# Side-chain preferences of a nanobody against a resolvase-type recombinase

An isoleucine near the end of a helix, with aspartates close by on either side, marks the site examined here. The target is a resolvase/invertase-type recombinase catalytic domain-containing protein from Bacillota, and the binder is a nanobody (VHH). All structures and binding effects described here are computed, and none is measured.

Target sequence: METSKVFIYCRVLSEEARSLLEYQEDVLREYADILDIEVFAVAREIGSGKHFGSRGMEKLIYYVVNEKVNLIFVYDKTRICIYDELFAEFKMLCDKHDVLIVTMDELKLLYDKNLFLGHDE

Starting nanobody sequence: QVQLQESGGGLVQPGGSLRLSCAASGFTVSSYNMYWVRQAPEKGLEWVSHIRSRSGTIYYKDSVKGRFTVSRDNAKNTLYLQMNSLKPEDAAQYYCAKVILLLTGEFIVKLSRGQGTQVTVSS

Computed backbone of the complex, before any changes:
């Protein structure tokens, strides 16, 4: 039985921003928990976002190609890559394997629209 | 096949109590976040409470906090809402609910619920 399984991918530019890795993961895990989505894998890394050769990105690509997950949660698309054309190549790979990339803003919109009808905050 | 059946509604006086039941089939209640929502005439659905499956933490709408209690009976695969100190504003059709995700090229979120059970509060 295929269930929703997510890979949470987090990246920041430098060691000085390491606390933002924790923030990204915490928020994305909270949304996965709210939506009853299994967090199957996580990658946290420090890097420029200019190529796909990093350890965490190679792990993510492995999970996509081998269809171990059907969702990727990221804070925004630049976590994957800062270059639009390389992101588009990654998106095409994900589409080939029926993996959806979902950003924080998309998760927030779905949360606000569908789950907390009249919730006080 | 996910199915939810609410029961236990009725007519009570202000200050009275009712216990609602939500019998579930096709999934294990304790494995999913479960919601209680309600709808009064000519109003939209209103969130009442929910329970997080992983932590077991229960959240309540402020206006019912201290008066309503959510619980689960895992052996019966059933969710409960104990409603005490009922007020006229609590009158509504009550539903239990579960999130359904559909991944059909889009990321789609839906709320699955039963037919509901009516709570009426009158003197």
């Amino acid at each position: 039985m295929e269930t929703s399984k997510v890979f949470i991918y987090c990246r920041v530019l430098s060691e000085e921003a390491r606390s933002l890795l924790e923030y990204q993961e915490d928020v994305l895990r909270e949304y996965a928990d709210i939506l009853d989505i299994e967090v199957f894998a996580v990658a946290r890394e420090i890097g420029s976002g200019k190529h796909f050769g990093s350890r965490g990105m190679e792990k993510l690509i492995y999970y996509v190609v081998n269809e171990k997950v059907n969702l990727i949660f990221v804070y925004d698309k630049t976590r994957i890559c800062i270059y639009d054309e390389l992101f588009a190549e990654f998106k095409m790979l994900c589409d080939k394997h029926d993996v959806l990339i979902v950003t924080m803003d998309e998760l927030k919109l779905l949360y606000d629209k569908n789950l907390f009808l009249g919730h006080d905050e | 096949q996910v199915q939810l059946q609410e029961s236990g509604g009725g007519l009570v006086q202000p200050g009275g109590s009712l216990r609602l039941s939500c019998a579930a089939s096709g999934f294990t209640v304790s494995s999913y976040n479960m919601y209680w929502v309600r709808q009064a005439p000519e109003k939209g659905l209103e969130w009442v409470s929910h329970i997080r499956s992983r932590s077991g933490t229960i959240y309540y709408k402020d206006s019912v906090k201290g008066r309503f209690t959510v619980s689960r009976d895992n052996a019966k695969n059933t969710l409960y809402l104990q409603m005490n100190s009922l007020k006229p504003e609590d009158a509504a059709q009550y539903y239990c609910a579960k999130v359904i995700l559909l991944l059909t090229g889009e990321f789609i979120v839906k709320l699955s619920r039963g037919q509901g059970t009516q709570v009426t509060v009158s003197s």

Numbering is sequential along each chain and follows no antibody scheme. Substitutions are always in the binder, and each variant is compared with the parent sequence, the best design up to that point.

(1) L103S replaces a CDR3 leucine that rests against the target strand residues L71 and L100. The substitution is predicted to be harmful. The variant has no reliably modelled binding position, but a small, polar serine is probably a poor cover for two leucines.

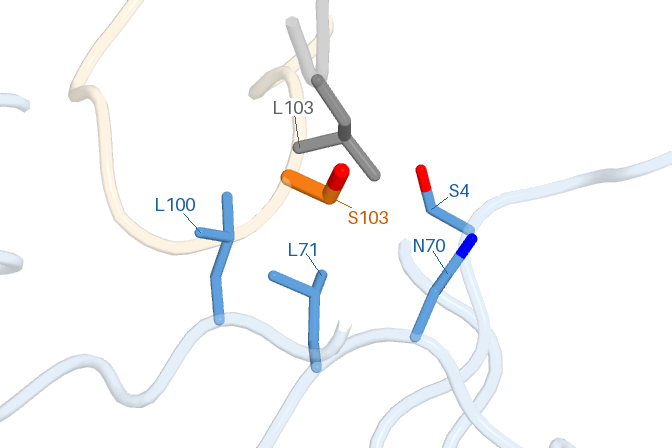
L103S overlaid on the parent pose, with the old side chain in gray, the new one in orange and target S4, N70, L71 and L100 in blue. Here and below, any dashes link polar atoms that lie close in one sampled model; the discussion ignores those that don't recur across predictions.

(2) N33Y alters a CDR1 asparagine that hydrogen bonds to the backbone of target D33 and I34, and meets target D36 through packing and a main-chain hydrogen bond. Predicted affinity falls. The bound arrangement is uncertain, although a bulky ring seems unlikely to reproduce the bonds of a compact amide.

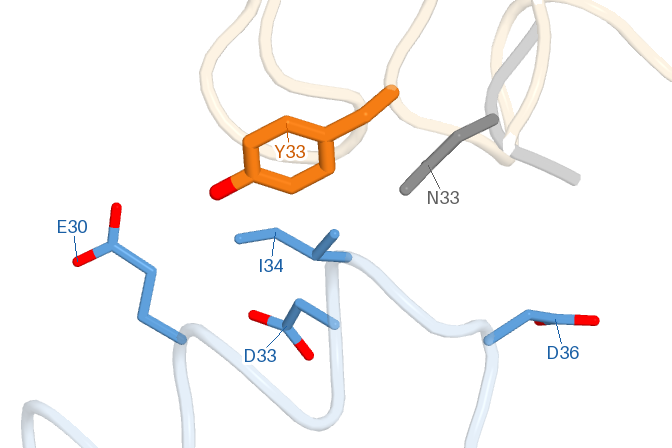
N33Y beside target E30, D33, I34 and D36.

(3) G105K adds a long, charged side chain at a CDR3 glycine that only grazes target L100. It is predicted to be tolerated, with no clear gain, so the parent sequence stands. The lysine also makes little contact, while binder L103 trades target L100 for S4. The added side chain may simply face solvent.

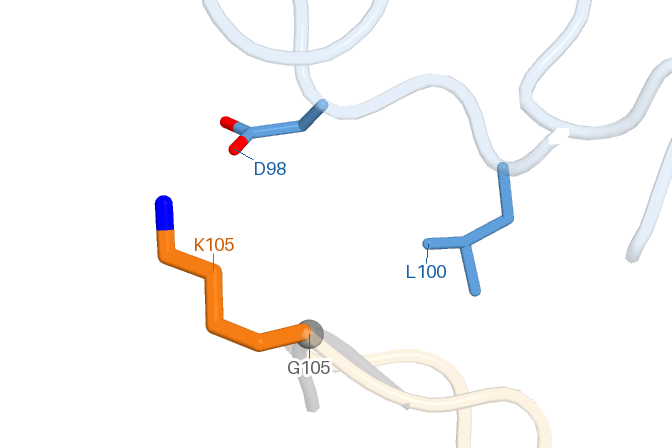
G105K near target D98 and L100.

(4) L101S shortens the CDR3 leucine that lies against target I37. The predicted effect is negative. No dependable complex emerges, and the loss of a nonpolar partner for I37 is a plausible cause.

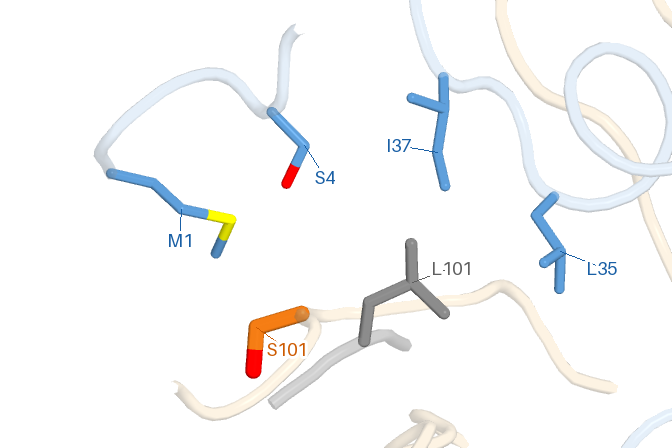
L101S with target M1, S4, L35 and I37.

(5) Y35R places arginine at a CDR1 tyrosine that makes only marginal contact with target I34. This is expected to reduce affinity. The variant cannot be placed on the target with confidence, perhaps because a charged group is costly to shield from water beside an isoleucine.

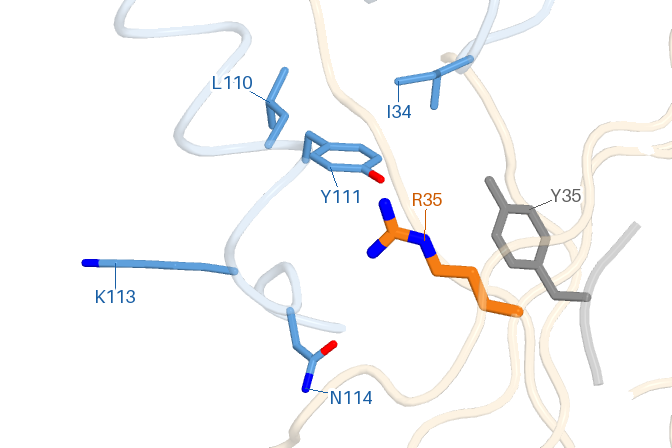
Y35R with target I34, L110, Y111, K113 and N114.

(6) L101Y exchanges the leucine on target I37 for a larger, aromatic residue. The change is predicted to be damaging, and the binding geometry is unresolved. Since serine also does worse here, the position appears to suit a nonpolar side chain of moderate size.

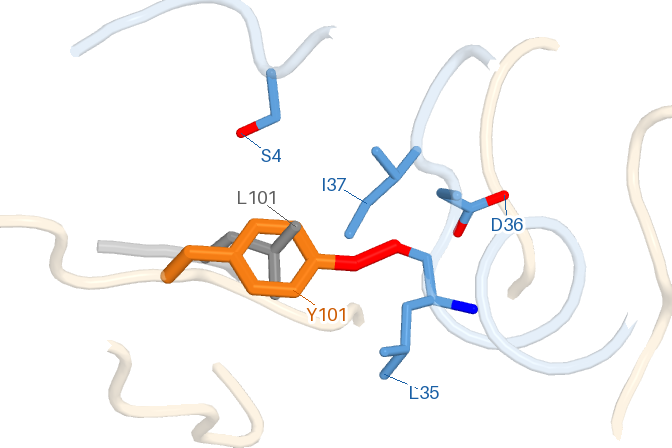
L101Y near target S4, L35, D36 and I37.

(7) Y35W substitutes tryptophan for the tyrosine that scarcely reaches target I34. Predicted affinity rises sharply, and this variant becomes the parent sequence. W35 packs against I34, binder R52 now does so too, and binder R54 gains a salt bridge to target D33. The broad indole probably supplies nonpolar coverage that neither tyrosine nor arginine provides, and may help seat CDR2 against the helix.

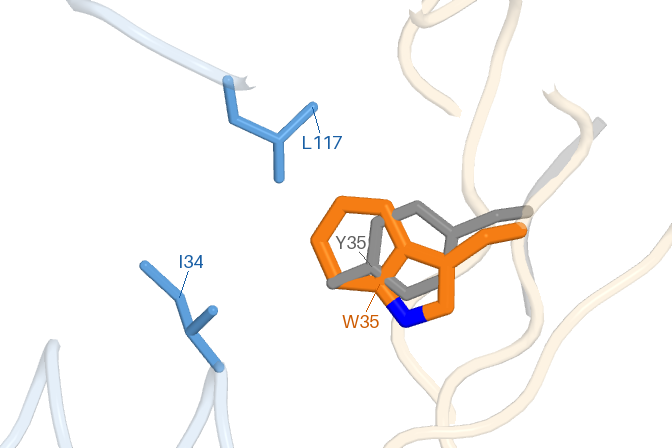
Y35W beside target I34 and L117.

(8) Y32K and R54K together replace a CDR1 tyrosine packed against target D36 and the CDR2 arginine paired with target D33. The combination is predicted to be helpful, and both substitutions are carried forward. Each lysine only brushes its aspartate in this model, so direct contacts do not explain the gain. The extra positive charge near an acidic surface may contribute, but neither substitution can be credited alone.

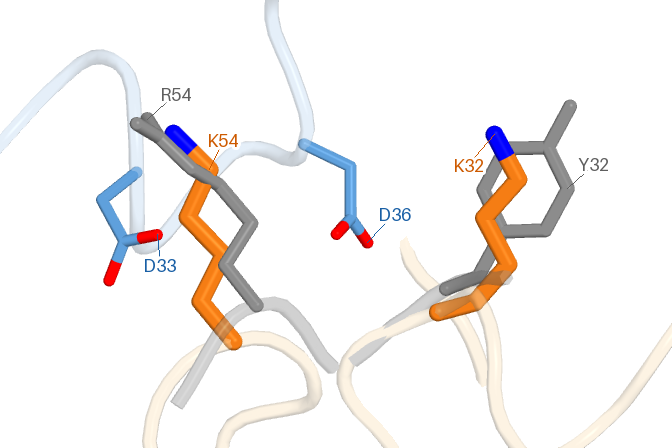
Y32K and R54K with target D33 and D36.

(9) N33T changes the asparagine that bonds to the backbone of target D33 and I34, and now to D36 through both side chain and main chain. The predicted effect is negative. Threonine keeps the D36 bonds and, along with binder H50, packs against I34, but the bonds to the target backbone disappear. Added packing apparently does not repay their loss.

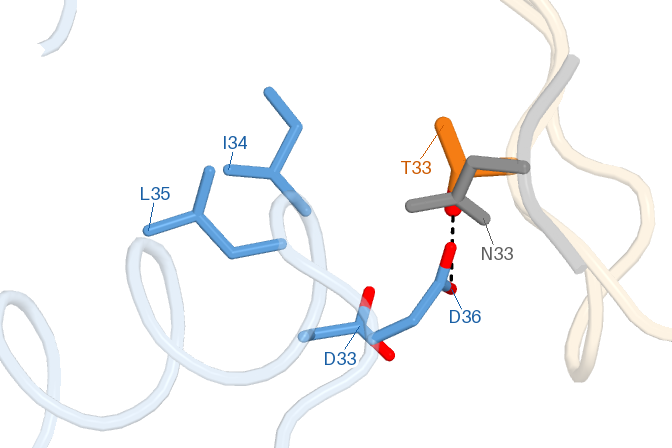
N33T beside target D33, I34, L35 and D36.

(10) R52Y is combined with V99P. The CDR2 arginine forms salt bridges with target E30 and D33 and leans on I34, while the CDR3 valine contacts target L35 and L115. The pair is predicted to be severely damaging and yields no trustworthy bound structure. Tyrosine removes a complementary charge and proline may distort CDR3, so either or both could be responsible.

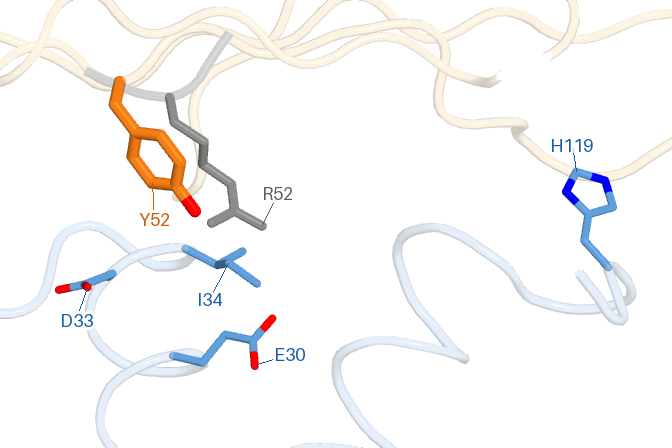
R52Y with target E30, D33, I34 and H119.

(11) Y59N and F107I alter a CDR2 tyrosine with no stable target contact and a CDR3 phenylalanine that touches target L35, I37, L71, F73, V102, L107 and L110. Predicted affinity falls. N59 likewise makes no lasting contact, and I107 reaches only V102 and L110. Isoleucine may fit this hydrophobic pocket poorly, or Y59 may support the binder's own structure; the variant does not separate these possibilities.

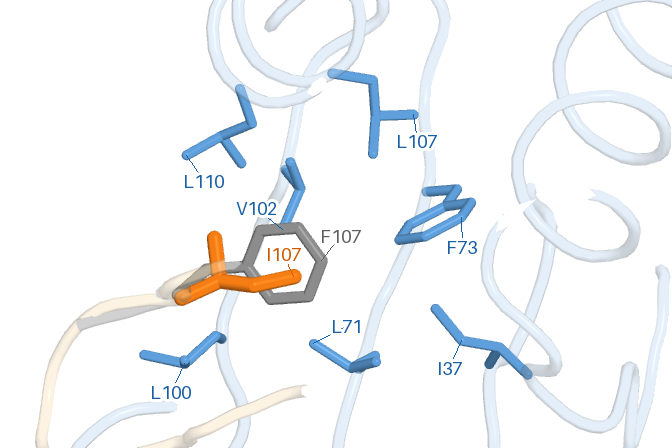
F107I among target I37, L71, F73, L100, V102, L107 and L110.

(12) R52D reverses the charge facing target E30 and D33, while V109Y enlarges a CDR3 valine lying on target L35, L110 and L115. Together they are expected to reduce affinity. D52 disengages from the target. Y109 retains the valine's partners and adds packing on target Y111 and N114, with hydrogen bonds to L110, Y111 and N114. Binder N33 also gains contact with target I34, and binder K54 pairs with target D33. Losing the arginine may outweigh these additions, although the effect of tyrosine alone is unknown.

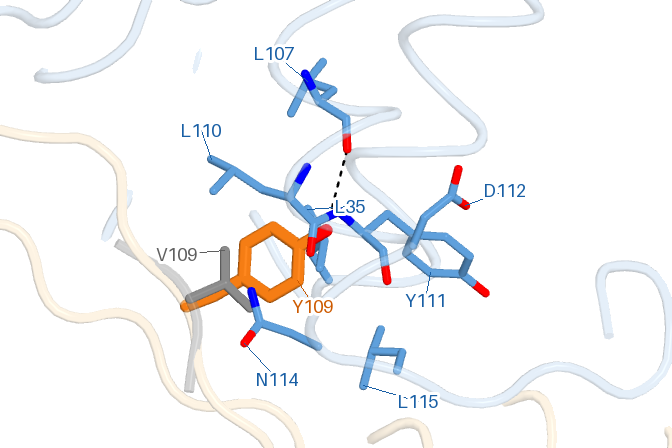
V109Y with target L35, L107, L110, Y111, D112, N114 and L115.

(13) W35A reduces the tryptophan on target I34 to a methyl side chain. The predicted effect is strongly negative, and the binder's placement becomes uncertain. Taken with the results for tyrosine and arginine, this suggests that the position needs a large, mostly nonpolar surface.

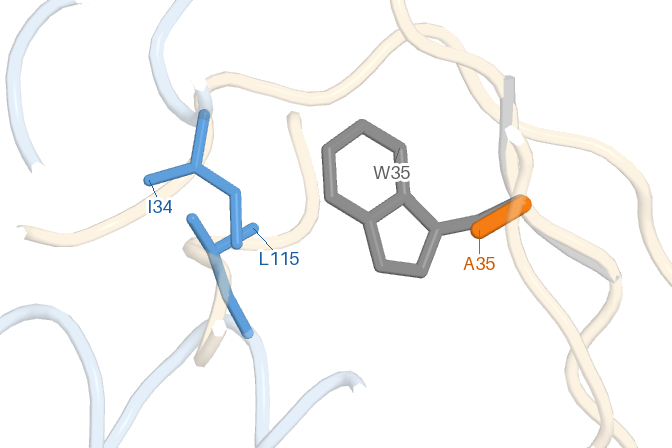
W35A overlaid on the parent pose, with target I34 and L115.

(14) N33G removes the side chain that hydrogen bonds to target D36 and to the backbone of D33 and I34. It is predicted to be harmful. Glycine retains only the main-chain bond to D36, and the binder shifts. Its W35 meets target F116, H50 meets target I34, R52 transfers its packing from I34 to D33, and V99 leaves target L115. As with tyrosine and threonine, the likely cost is the loss of the amide's bonds to the helix end.

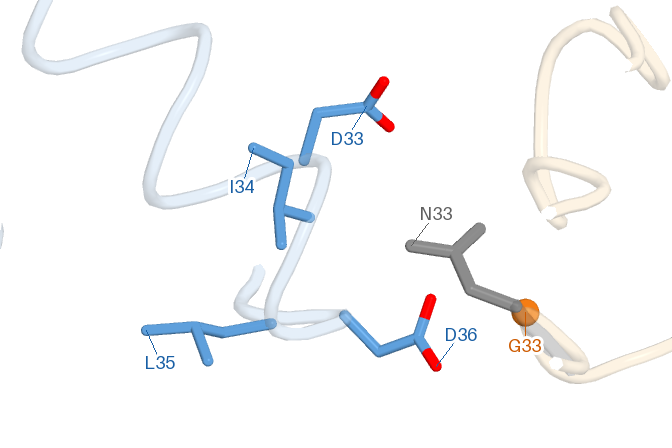
N33G beside target D33, I34, L35 and D36.

(15) R52D, now alone, replaces the arginine that pairs with target E30 and D33 and lies against I34. Predicted affinity falls. The aspartate holds no persistent contact, although binder H50 gains one with I34. The charge reversal is thus sufficient for a predicted loss, probably because it removes the salt bridges and sets a carboxylate near an acidic helix face.

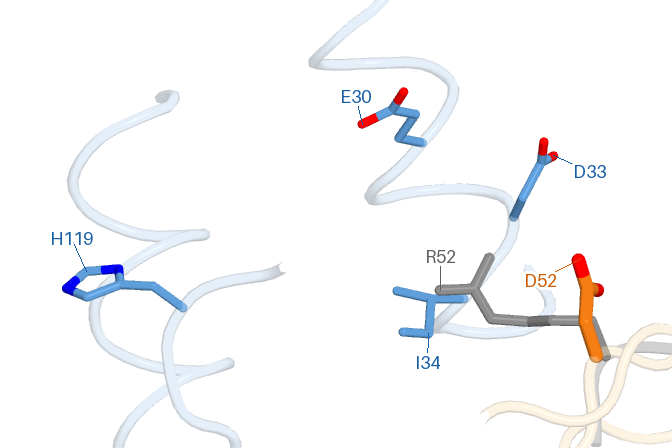
R52D with target E30, D33, I34 and H119.

(16) F107L puts leucine in place of the phenylalanine surrounded by target L35, I37, L71, F73, V102, L107 and L110. The substitution is predicted to be advantageous and enters the parent sequence. The leucine packs only against V102 and L110, just as isoleucine does in variant 11, so the contacts do not account for the improvement. Leucine may fit with less strain than a rigid ring or a side chain branched next to the backbone, though Y59N clouds the comparison with isoleucine.

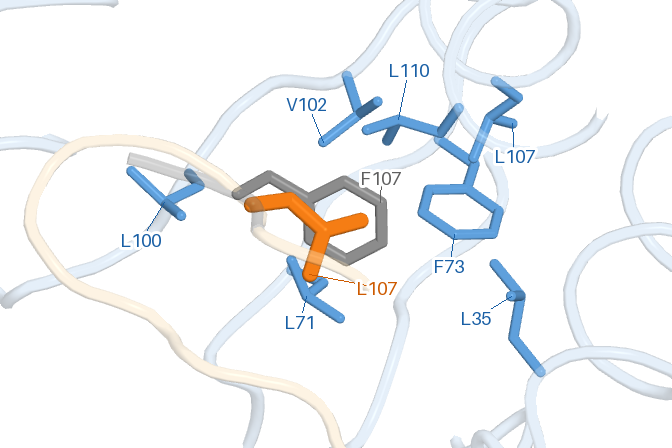
F107L among target L35, L71, F73, L100, V102, L107 and L110.

(17) V99A and E106A trim two CDR3 residues, a valine resting on target L35 and L115 and a glutamate that skims target L100. The pair is expected to reduce affinity greatly. A99 hardly reaches L115, and A106 remains peripheral. Binder W35 loses its packing on target I34, and binder W47 loses a backbone hydrogen bond with target L117, while binder W47, K54 and L101 gain contacts with target F116, D33 and L35, respectively. A gap at position 99 could unsettle its neighbours, but a contribution from E106A cannot be excluded.

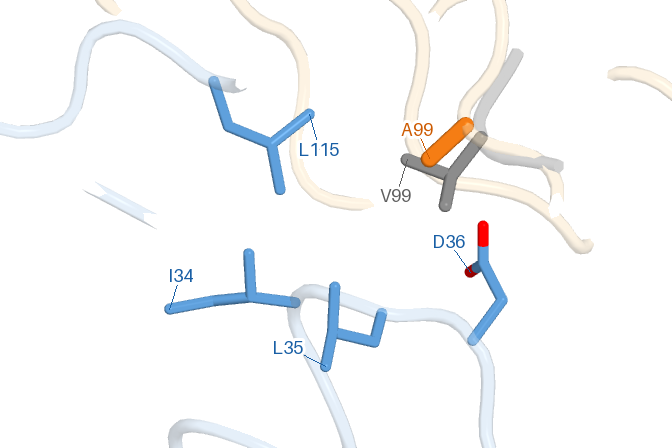
V99A near target I34, L35, D36 and L115.

(18) L103K and L107V replace two binder leucines, the first on target L71 and L100 and the second on target V102 and L110. Predicted affinity falls steeply. K103 keeps both partners, adds target N70, and forms a salt bridge and a hydrogen bond with target D98, while V107 retains only L110. Binder W35 loses target I34 and L115, and binder W47 loses its backbone bond with target L117, although W47 and binder L111 gain target F116. A charge on the leucine patch, an underfilled pocket or both may disturb the wider interface.

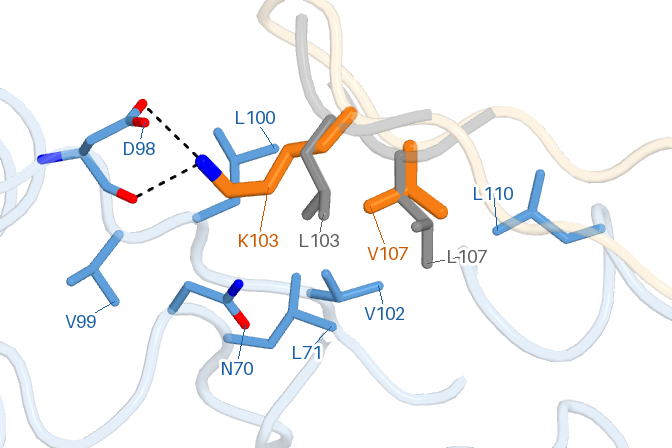
L103K and L107V with target N70, L71, D98, V99, L100, V102 and L110.

The best design overall is variant 16, which carries Y32K, Y35W, R54K and F107L. It is predicted to bind far better than the starting nanobody, and its interface is modelled with confidence.

Final nanobody sequence: QVQLQESGGGLVQPGGSLRLSCAASGFTVSSKNMWWVRQAPEKGLEWVSHIRSKSGTIYYKDSVKGRFTVSRDNAKNTLYLQMNSLKPEDAAQYYCAKVILLLTGELIVKLSRGQGTQVTVSS

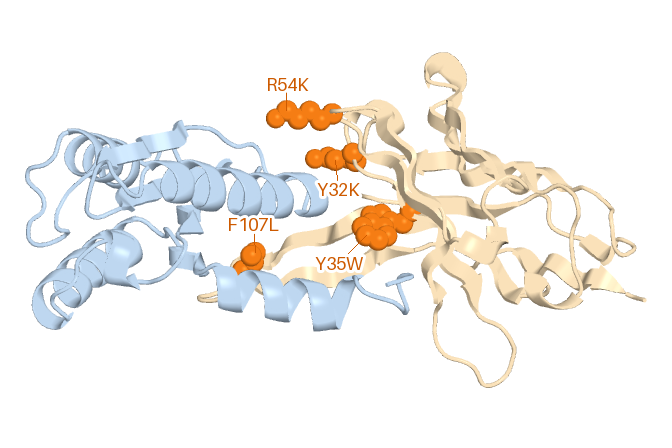
The final complex, with the target in pale blue, the binder in pale orange and the side chains that differ from the start as orange spheres.

Around target I34 and its acidic neighbours, the predictions favor a large nonpolar ring alongside well-placed polar groups. Tryptophan at binder position 35 covers I34 and L115, asparagine at 33 bonds to the helix backbone and D36, and arginine at 52 pairs with E30 and D33. Lysines at 32 and 54 are favored as a pair.

On the adjoining hydrophobic surface, the predictions favor aliphatic CDR3 residues: leucine at 101 for target I37, at 103 for target L71 and L100, and at 107 for target V102 and L110. Valines at 99 and 109 cover target L35 and L115, although each is changed only in a double substitution. Position 105 tolerates lysine. Binder framework residues L45, W47, K61 and D62 meet the target loop from L117 to D120, but their preferences are untested.

The predictions argue against an acidic residue at binder position 52, a small or charged one at 35, replacement of the amide at 33, serine at 101 or 103, and tyrosine at 101. They favor keeping these central interactions over adding contacts elsewhere at their expense.